Student: What is the starting design, and how does it sit on its target?

The target is a BolA family transcriptional regulator from Pseudomonadota: METSETSETSMVTPEDIKSWITEKLPCDYIELDGDGQHFQAVIVSPAFAGKNTIQQHRLVYDALGTRMHAQIHALSMKTYTPEDWAAR

The starting minibinder is: QIYEYDIEMVAKNFSMEQVRNITEEVMRKEGFGPESYRQMIADDKKNGQDVNLLHISTKEGEEVVLRVIKRLKNKFGKGFKVLSLKKLQ

Co-folded model of the target and the binder:
Amino acid sequence: METSETSETSMVTPEDIKSWITEKLPCDYIELDGDGQHFQAVIVSPAFAGKNTIQQHRLVYDALGTRMHAQIHALSMKTYTPEDWAAR
Amino acid sequence: QIYEYDIEMVAKNFSMEQVRNITEEVMRKEGFGPESYRQMIADDKKNGQDVNLLHISTKEGEEVVLRVIKRLKNKFGKGFKVLSLKKLQ
Repeated sequence: METSETSETSMVTPEDIKSWITEKLPCDYIELDGDGQHFQAVIVSPAFAGKNTIQQHRLVYDALGTRMHAQIHALSMKTYTPEDWAAR
Repeated sequence: QIYEYDIEMVAKNFSMEQVRNITEEVMRKEGFGPESYRQMIADDKKNGQDVNLLHISTKEGEEVVLRVIKRLKNKFGKGFKVLSLKKLQ
């Protein structure tokens, strides 16, 4: 008998991606949204300090690891240091 | 085997979401549905110019990525240029 919780292949949620990033990347603030195919993130991390935008994106890629190859189709993002976030 | 590519590009007058959508359209025209590749995209500003930083993961080699870029040039028109293309490990 099927439980009240479905036993389907789970679709990736914004909460999944947020958890995966925050496991590896210290974040002062992180916002995730999305519809299972396209996701949007705002990521504020002290680890971004002294890094250009390509380097900041690399930190996010590395935090997601194999999940970016297997589970996430598309992620758009805006990355900030805490200083840049405060000054926005 | 998954290959990763970083592409810095200018697509004047197109939002990040438009760049993503057009990239997906071009990928479909090359025969690649959403299951066959992954993308991350972000924007930046260099020398007062908006830049899109597109990261693509795919099983495809660089020759396919170069064909995708050629199609992107056709779609974005005169305001498009590739500032760099790097194949990552």

Tutor: All structures and outcomes here come from computation, with nothing measured. The binder's second strand pairs backbone to backbone with the target at His73, Leu75 and Met77. From that strand, Met40 rests against the target's Val60, Tyr61, Met68, Leu75 and Met77, while Arg38 reaches the end of a target helix and the loop after it. The binder's first helix meets target His38, and its first strand forms salt bridges with target Arg58.

Student: What does E24Q/I41A/K46V do? Binder Glu24 hydrogen-bonds to target His38 and His73, Ile41 pairs with the target strand and touches Ser76, and Lys46 grazes Ile54.

Tutor: The variant ranks worse, and no reliable pose emerges. Alanine may weaken the pairing strand, but the edits cannot be judged separately.

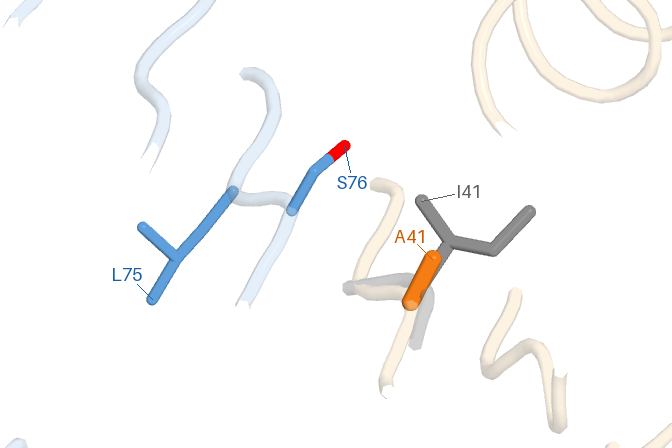
I41A beside target Leu75 and Ser76, with the old side chain gray, the new one orange and target residues blue. Here and below, any dashes link polar atoms that lie close in one sampled model; the text counts only contacts that most of the models share.

Student: And L88N, where the binder's leucine only brushes target Arg58?

Tutor: Computed binding is about the same. Asparagine is just as peripheral, so the parent sequence stays.

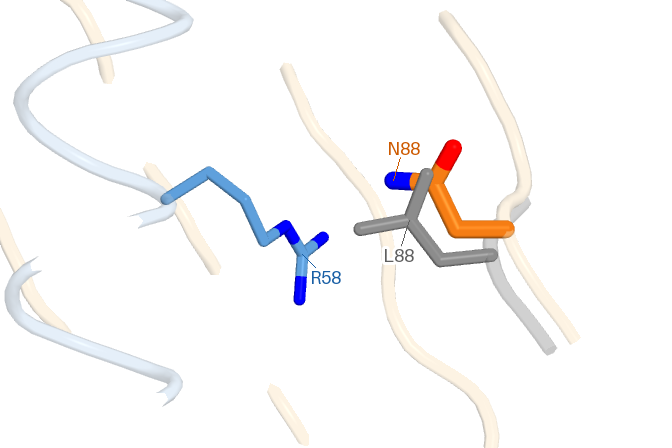
L88N near target Arg58.

Student: What about R20K/E24H/R38L? Binder Arg20 touches target His38, Glu24 bonds to His38 and His73, and Arg38 bonds to the backbone of His69, Ala70 and Ile72.

Tutor: It is predicted to bind far worse, and its placement is uncertain. Leucine cannot make arginine's side-chain hydrogen bonds, though the other edits may contribute.

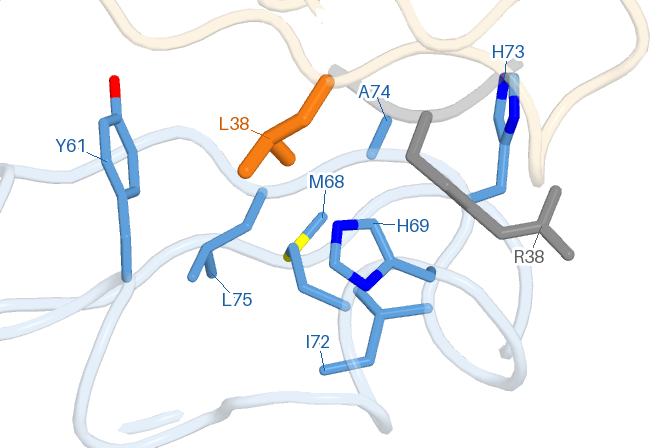
R38L laid onto the earlier pose, among target residues including Met68, His69 and His73.

Student: How does L88Y fare, at the leucine skirting target Arg58?

Tutor: The ranking hardly moves, and the edit is not kept. Tyrosine also just grazes Arg58, and binder Ile2 leaves target His69. Position 88 seems tolerant.

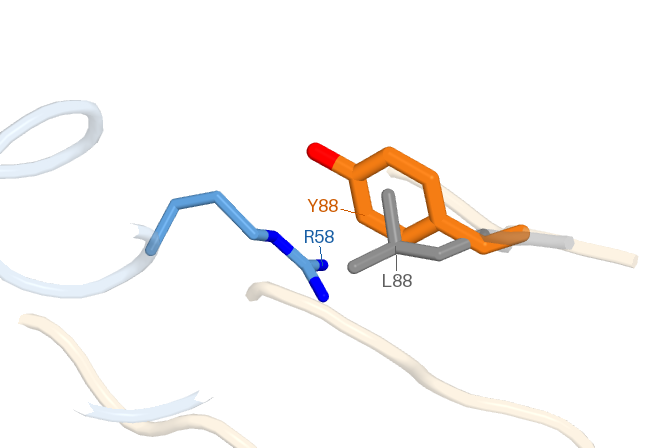
L88Y near target Arg58.

Student: What about A11T? Ala11, in the binder's first strand, has no lasting contact with the target.

Tutor: Computed binding goes up, and this becomes the parent sequence. Threonine makes no lasting contact either, so the interface offers no explanation. Its branched side chain may suit the strand better.

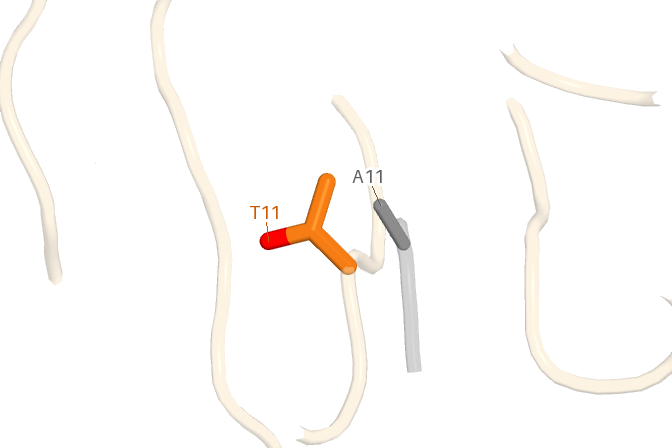
A11T, with no target residue close enough to draw.

Student: And L53P? This leucine in the binder's third strand lies against target Thr53, Ile54 and His57.

Tutor: That variant underperforms in silico. Proline keeps those neighbors, and binder Asp43 gains contacts with the target strand, but Met16 loses its own. Proline lacks a backbone NH and probably distorts the binder's sheet.

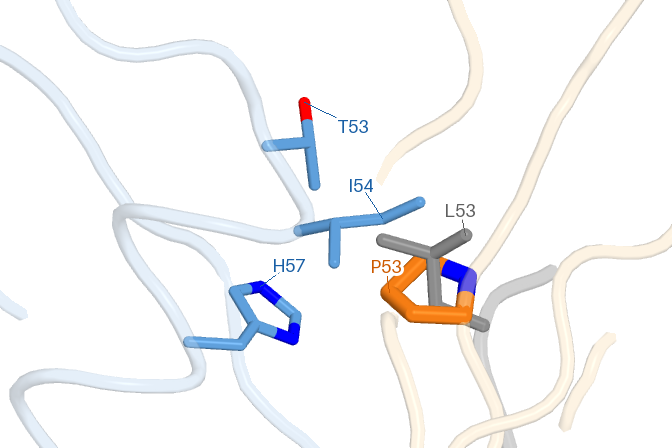
L53P against target Thr53, Ile54 and His57.

Student: What happens with R20H/E24L/D44N? Binder Arg20 touches target His38 and Ala74, Glu24 bonds to His38 and His73, and Asp44 bonds to Thr53.

Tutor: It is predicted to bind better, and all three edits enter the parent sequence. His20 still touches His38, Leu24 makes no steady contact, and Asn44 keeps the Thr53 bond. Binder Asp6 gains a hydrogen bond to target Tyr61, and Glu8 a salt bridge to Arg58. These may help, but this variant cannot tell us which edit is responsible.

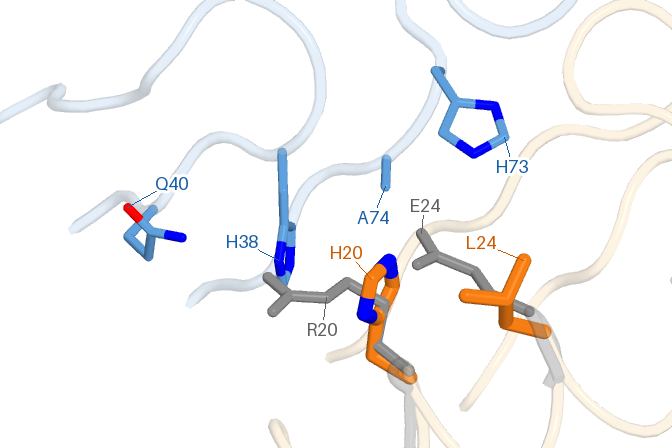
R20H and E24L near target His38, Gln40, His73 and Ala74.

Student: And Y37F? Binder Tyr37 rests on target His73 and makes a backbone hydrogen bond to it.

Tutor: Computed binding goes down sharply. Phenylalanine still rests on His73, but the bond disappears. Only a hydroxyl has been removed, so perhaps that group helps position this end of the strand.

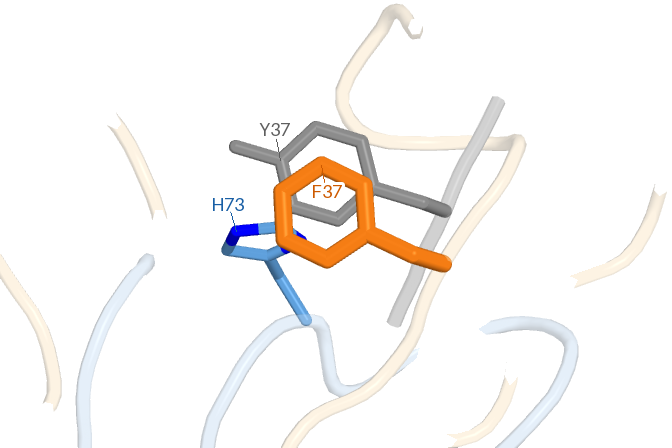
Y37F beside target His73.

Student: What does L24E do, given that the binder's leucine has no regular partner on the target?

Tutor: The variant ranks far worse. Glutamate regains its bonds to target His38 and His73, but His20 leaves His38, and the Asp6–Tyr61 and Glu8–Arg58 links between binder and target vanish. In this background, the new bonds seem to cost others.

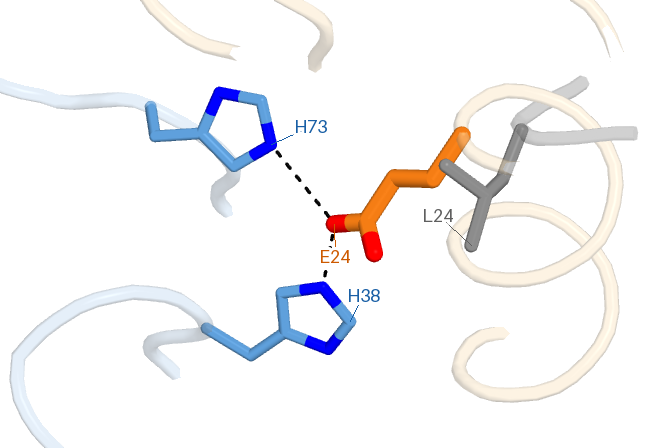
L24E near target His38 and His73.

Student: What about R38S? The binder's arginine lies along target Met68, His69, Ala70 and His73, bonding to the backbone of His69 and Ala70.

Tutor: We expect a weaker binder. Serine bonds instead to the backbone of Met68 and Ile72, and the pose shifts. It is probably too short to fill arginine's place.

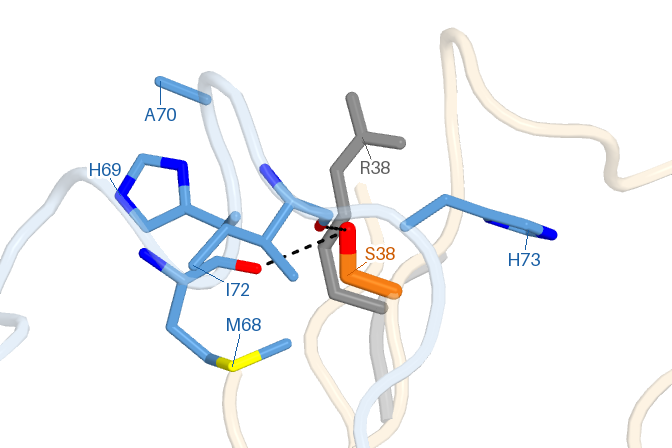
R38S among target Met68, His69, Ala70, Ile72 and His73.

Student: And N44S, where the binder's asparagine touches and hydrogen-bonds to target Thr53?

Tutor: It underperforms badly in silico. Serine keeps the bond, but the binder shifts, losing Asp6's bond to target Tyr61 and Glu8's bridge to Arg58. A shorter side chain may reach Thr53 only by moving the binder.

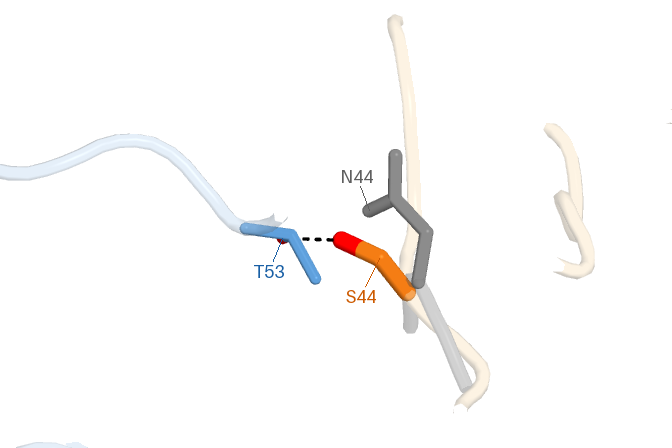
N44S beside target Thr53.

Student: How does R38G fare, replacing the arginine that grips the backbone of target His69 and Ala70?

Tutor: Computed binding drops steeply. Glycine scarcely reaches Met68, Ile72 and His73. Both the packing and those hydrogen bonds go, and the extra flexibility may loosen the strand.

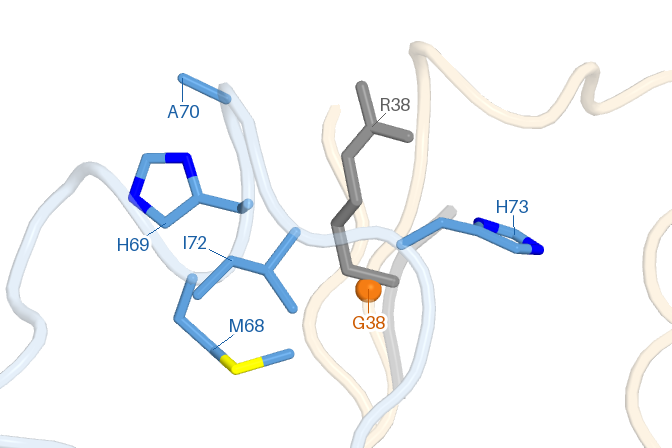
R38G near target Met68, His69, Ala70, Ile72 and His73.

Student: What about N52I? Asn52, in the binder's third strand, has only a glancing contact with target His57.

Tutor: It is predicted to bind much worse. Isoleucine has no steady target contact, and binder Asp6, Glu8 and Pro34 lose their bonds to the target. So faint an original contact hardly explains this, and the effect may run through the binder's own fold.

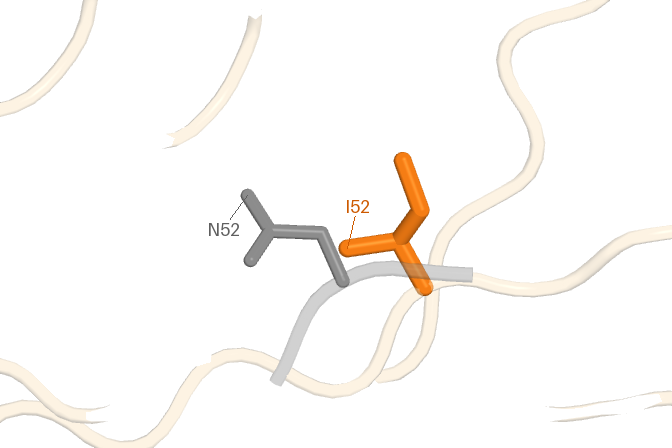
N52I, with the old binder laid onto the new pose and no target residue close enough to draw.

Student: And N44D, at the asparagine bonded to target Thr53?

Tutor: This variant outperforms the parent sequence in silico and replaces it. Aspartate keeps the same contacts with Thr53, while binder Lys45 and Leu53 lose some of theirs. The contacts do not explain the gain, though a charged acceptor might suit the threonine hydroxyl better.

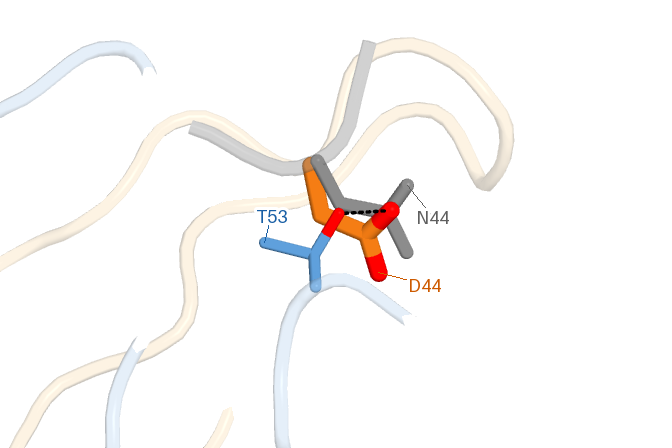
N44D beside target Thr53.

Student: What does D6V do? The binder's aspartate touches and hydrogen-bonds to target Tyr61.

Tutor: Computed binding goes down. Valine only skims Tyr61 and cannot accept a hydrogen bond from its hydroxyl, which is the likely cost.

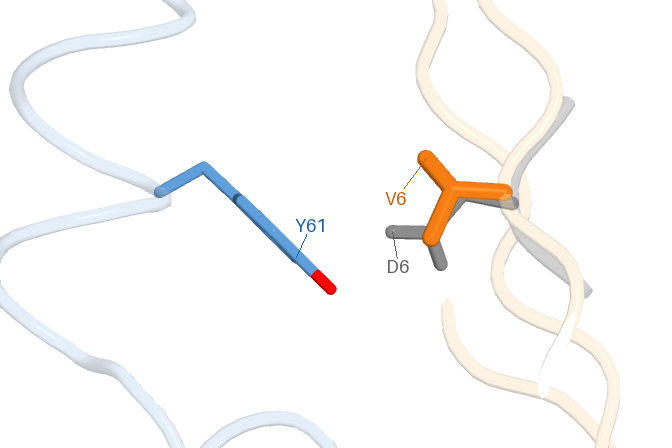
D6V near target Tyr61.

Student: And R38Y, at the arginine spanning target Met68, His69, Ala70 and His73?

Tutor: It ranks far worse. Tyrosine keeps much of the packing and bonds to target Tyr61, but the bonds to the His69 and Ala70 backbone are gone. Together with serine and glycine, this suggests the site needs arginine's reach and hydrogen-bond donors, beyond mere bulk.

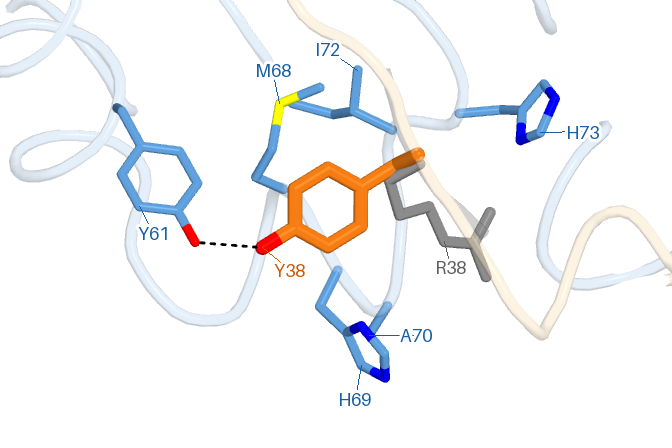
R38Y among target residues including Tyr61, Met68, His69 and His73.

Student: What about D6M, replacing the aspartate bonded to target Tyr61?

Tutor: That is expected to be a much weaker binder. Methionine brushes target Ile54 and His57 instead, and although binder Glu4 takes over Tyr61, Glu8 loses Arg58. As with valine, a nonpolar side chain seems a poor substitute.

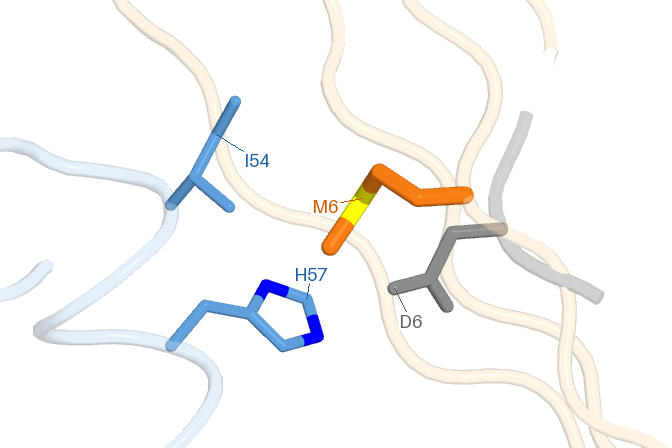
D6M near target Ile54 and His57, with the old binder laid onto the new pose.

Student: How does M40D/K45P/L83M fare? Binder Met40 nestles among target His57, Val60, Tyr61, Met68, Leu75 and Met77, Lys45 lies near the like-charged Lys78, and Leu83 touches Ile54.

Tutor: Computed binding falls a long way, with no dependable pose. Burying a charge in that hydrophobic patch is a plausible cause, but the other edits could share the blame.

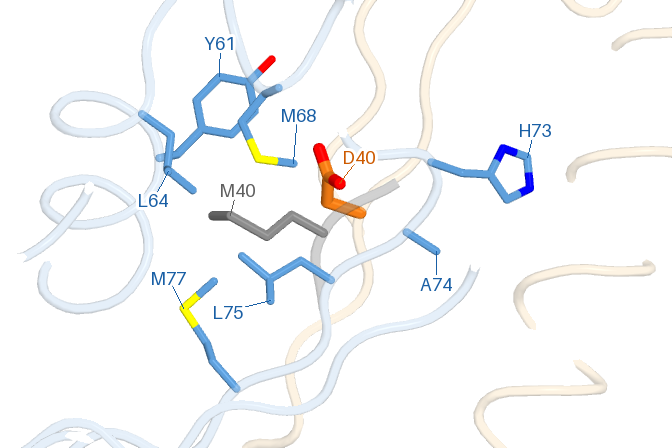
M40D among target residues including Tyr61, Leu64, Met68, Leu75 and Met77.

Student: And L24E now that the parent sequence has Asp44? The binder's leucine still lacks a steady target contact.

Tutor: Here it is predicted to bind better, and it is kept. Glutamate touches and bonds to target His73, while His20 stays on His38 and the links to Tyr61 and Arg58 survive. The same edit ranks far worse alongside Asn44, so its value appears to depend on the rest of the binder.

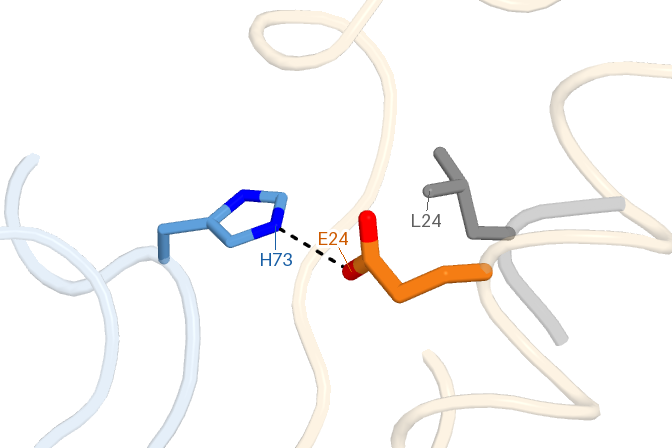
L24E beside target His73.

Student: Which design comes out best overall?

Tutor: That variant, which ranks far better than the start and has a confidently predicted interface. With positions 24 and 44 restored, only A11T and R20H remain as edits.

Its sequence is: QIYEYDIEMVTKNFSMEQVHNITEEVMRKEGFGPESYRQMIADDKKNGQDVNLLHISTKEGEEVVLRVIKRLKNKFGKGFKVLSLKKLQ

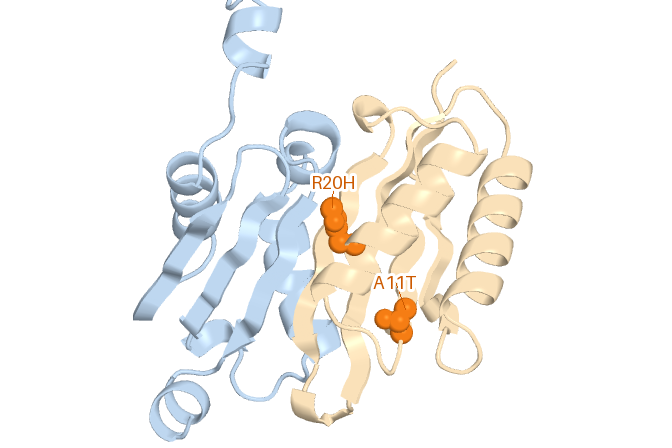
The final complex, with the target pale blue, the binder pale orange and side chains that differ from the start as orange spheres.

Student: So what does this target want from a binder?

Tutor: The predictions favor a strand, binder residues 39 to 43, paired with the target from His73 to Met77. Met40 fills the neighboring hydrophobic patch, although no variant changes it alone. Arg38 supplies a long side chain that bonds to the backbone of target His69 and Ala70, and Tyr37 is preferred to phenylalanine beside His73.

Around that core, they favor acidic binder residues: Asp6 for target Tyr61, Glu8 for Arg58, Asp44 for Thr53 and, when Asp44 is present, Glu24 for His73. His20 sits against target His38, Thr11 helps without steady contact, and position 88 tolerates both replacements tried.

They disfavor small or aromatic replacements for Arg38, nonpolar ones for Asp6, serine at 44, isoleucine at 52 and proline at 53. A new hydrogen bond looks useful only when the rest of the interface holds.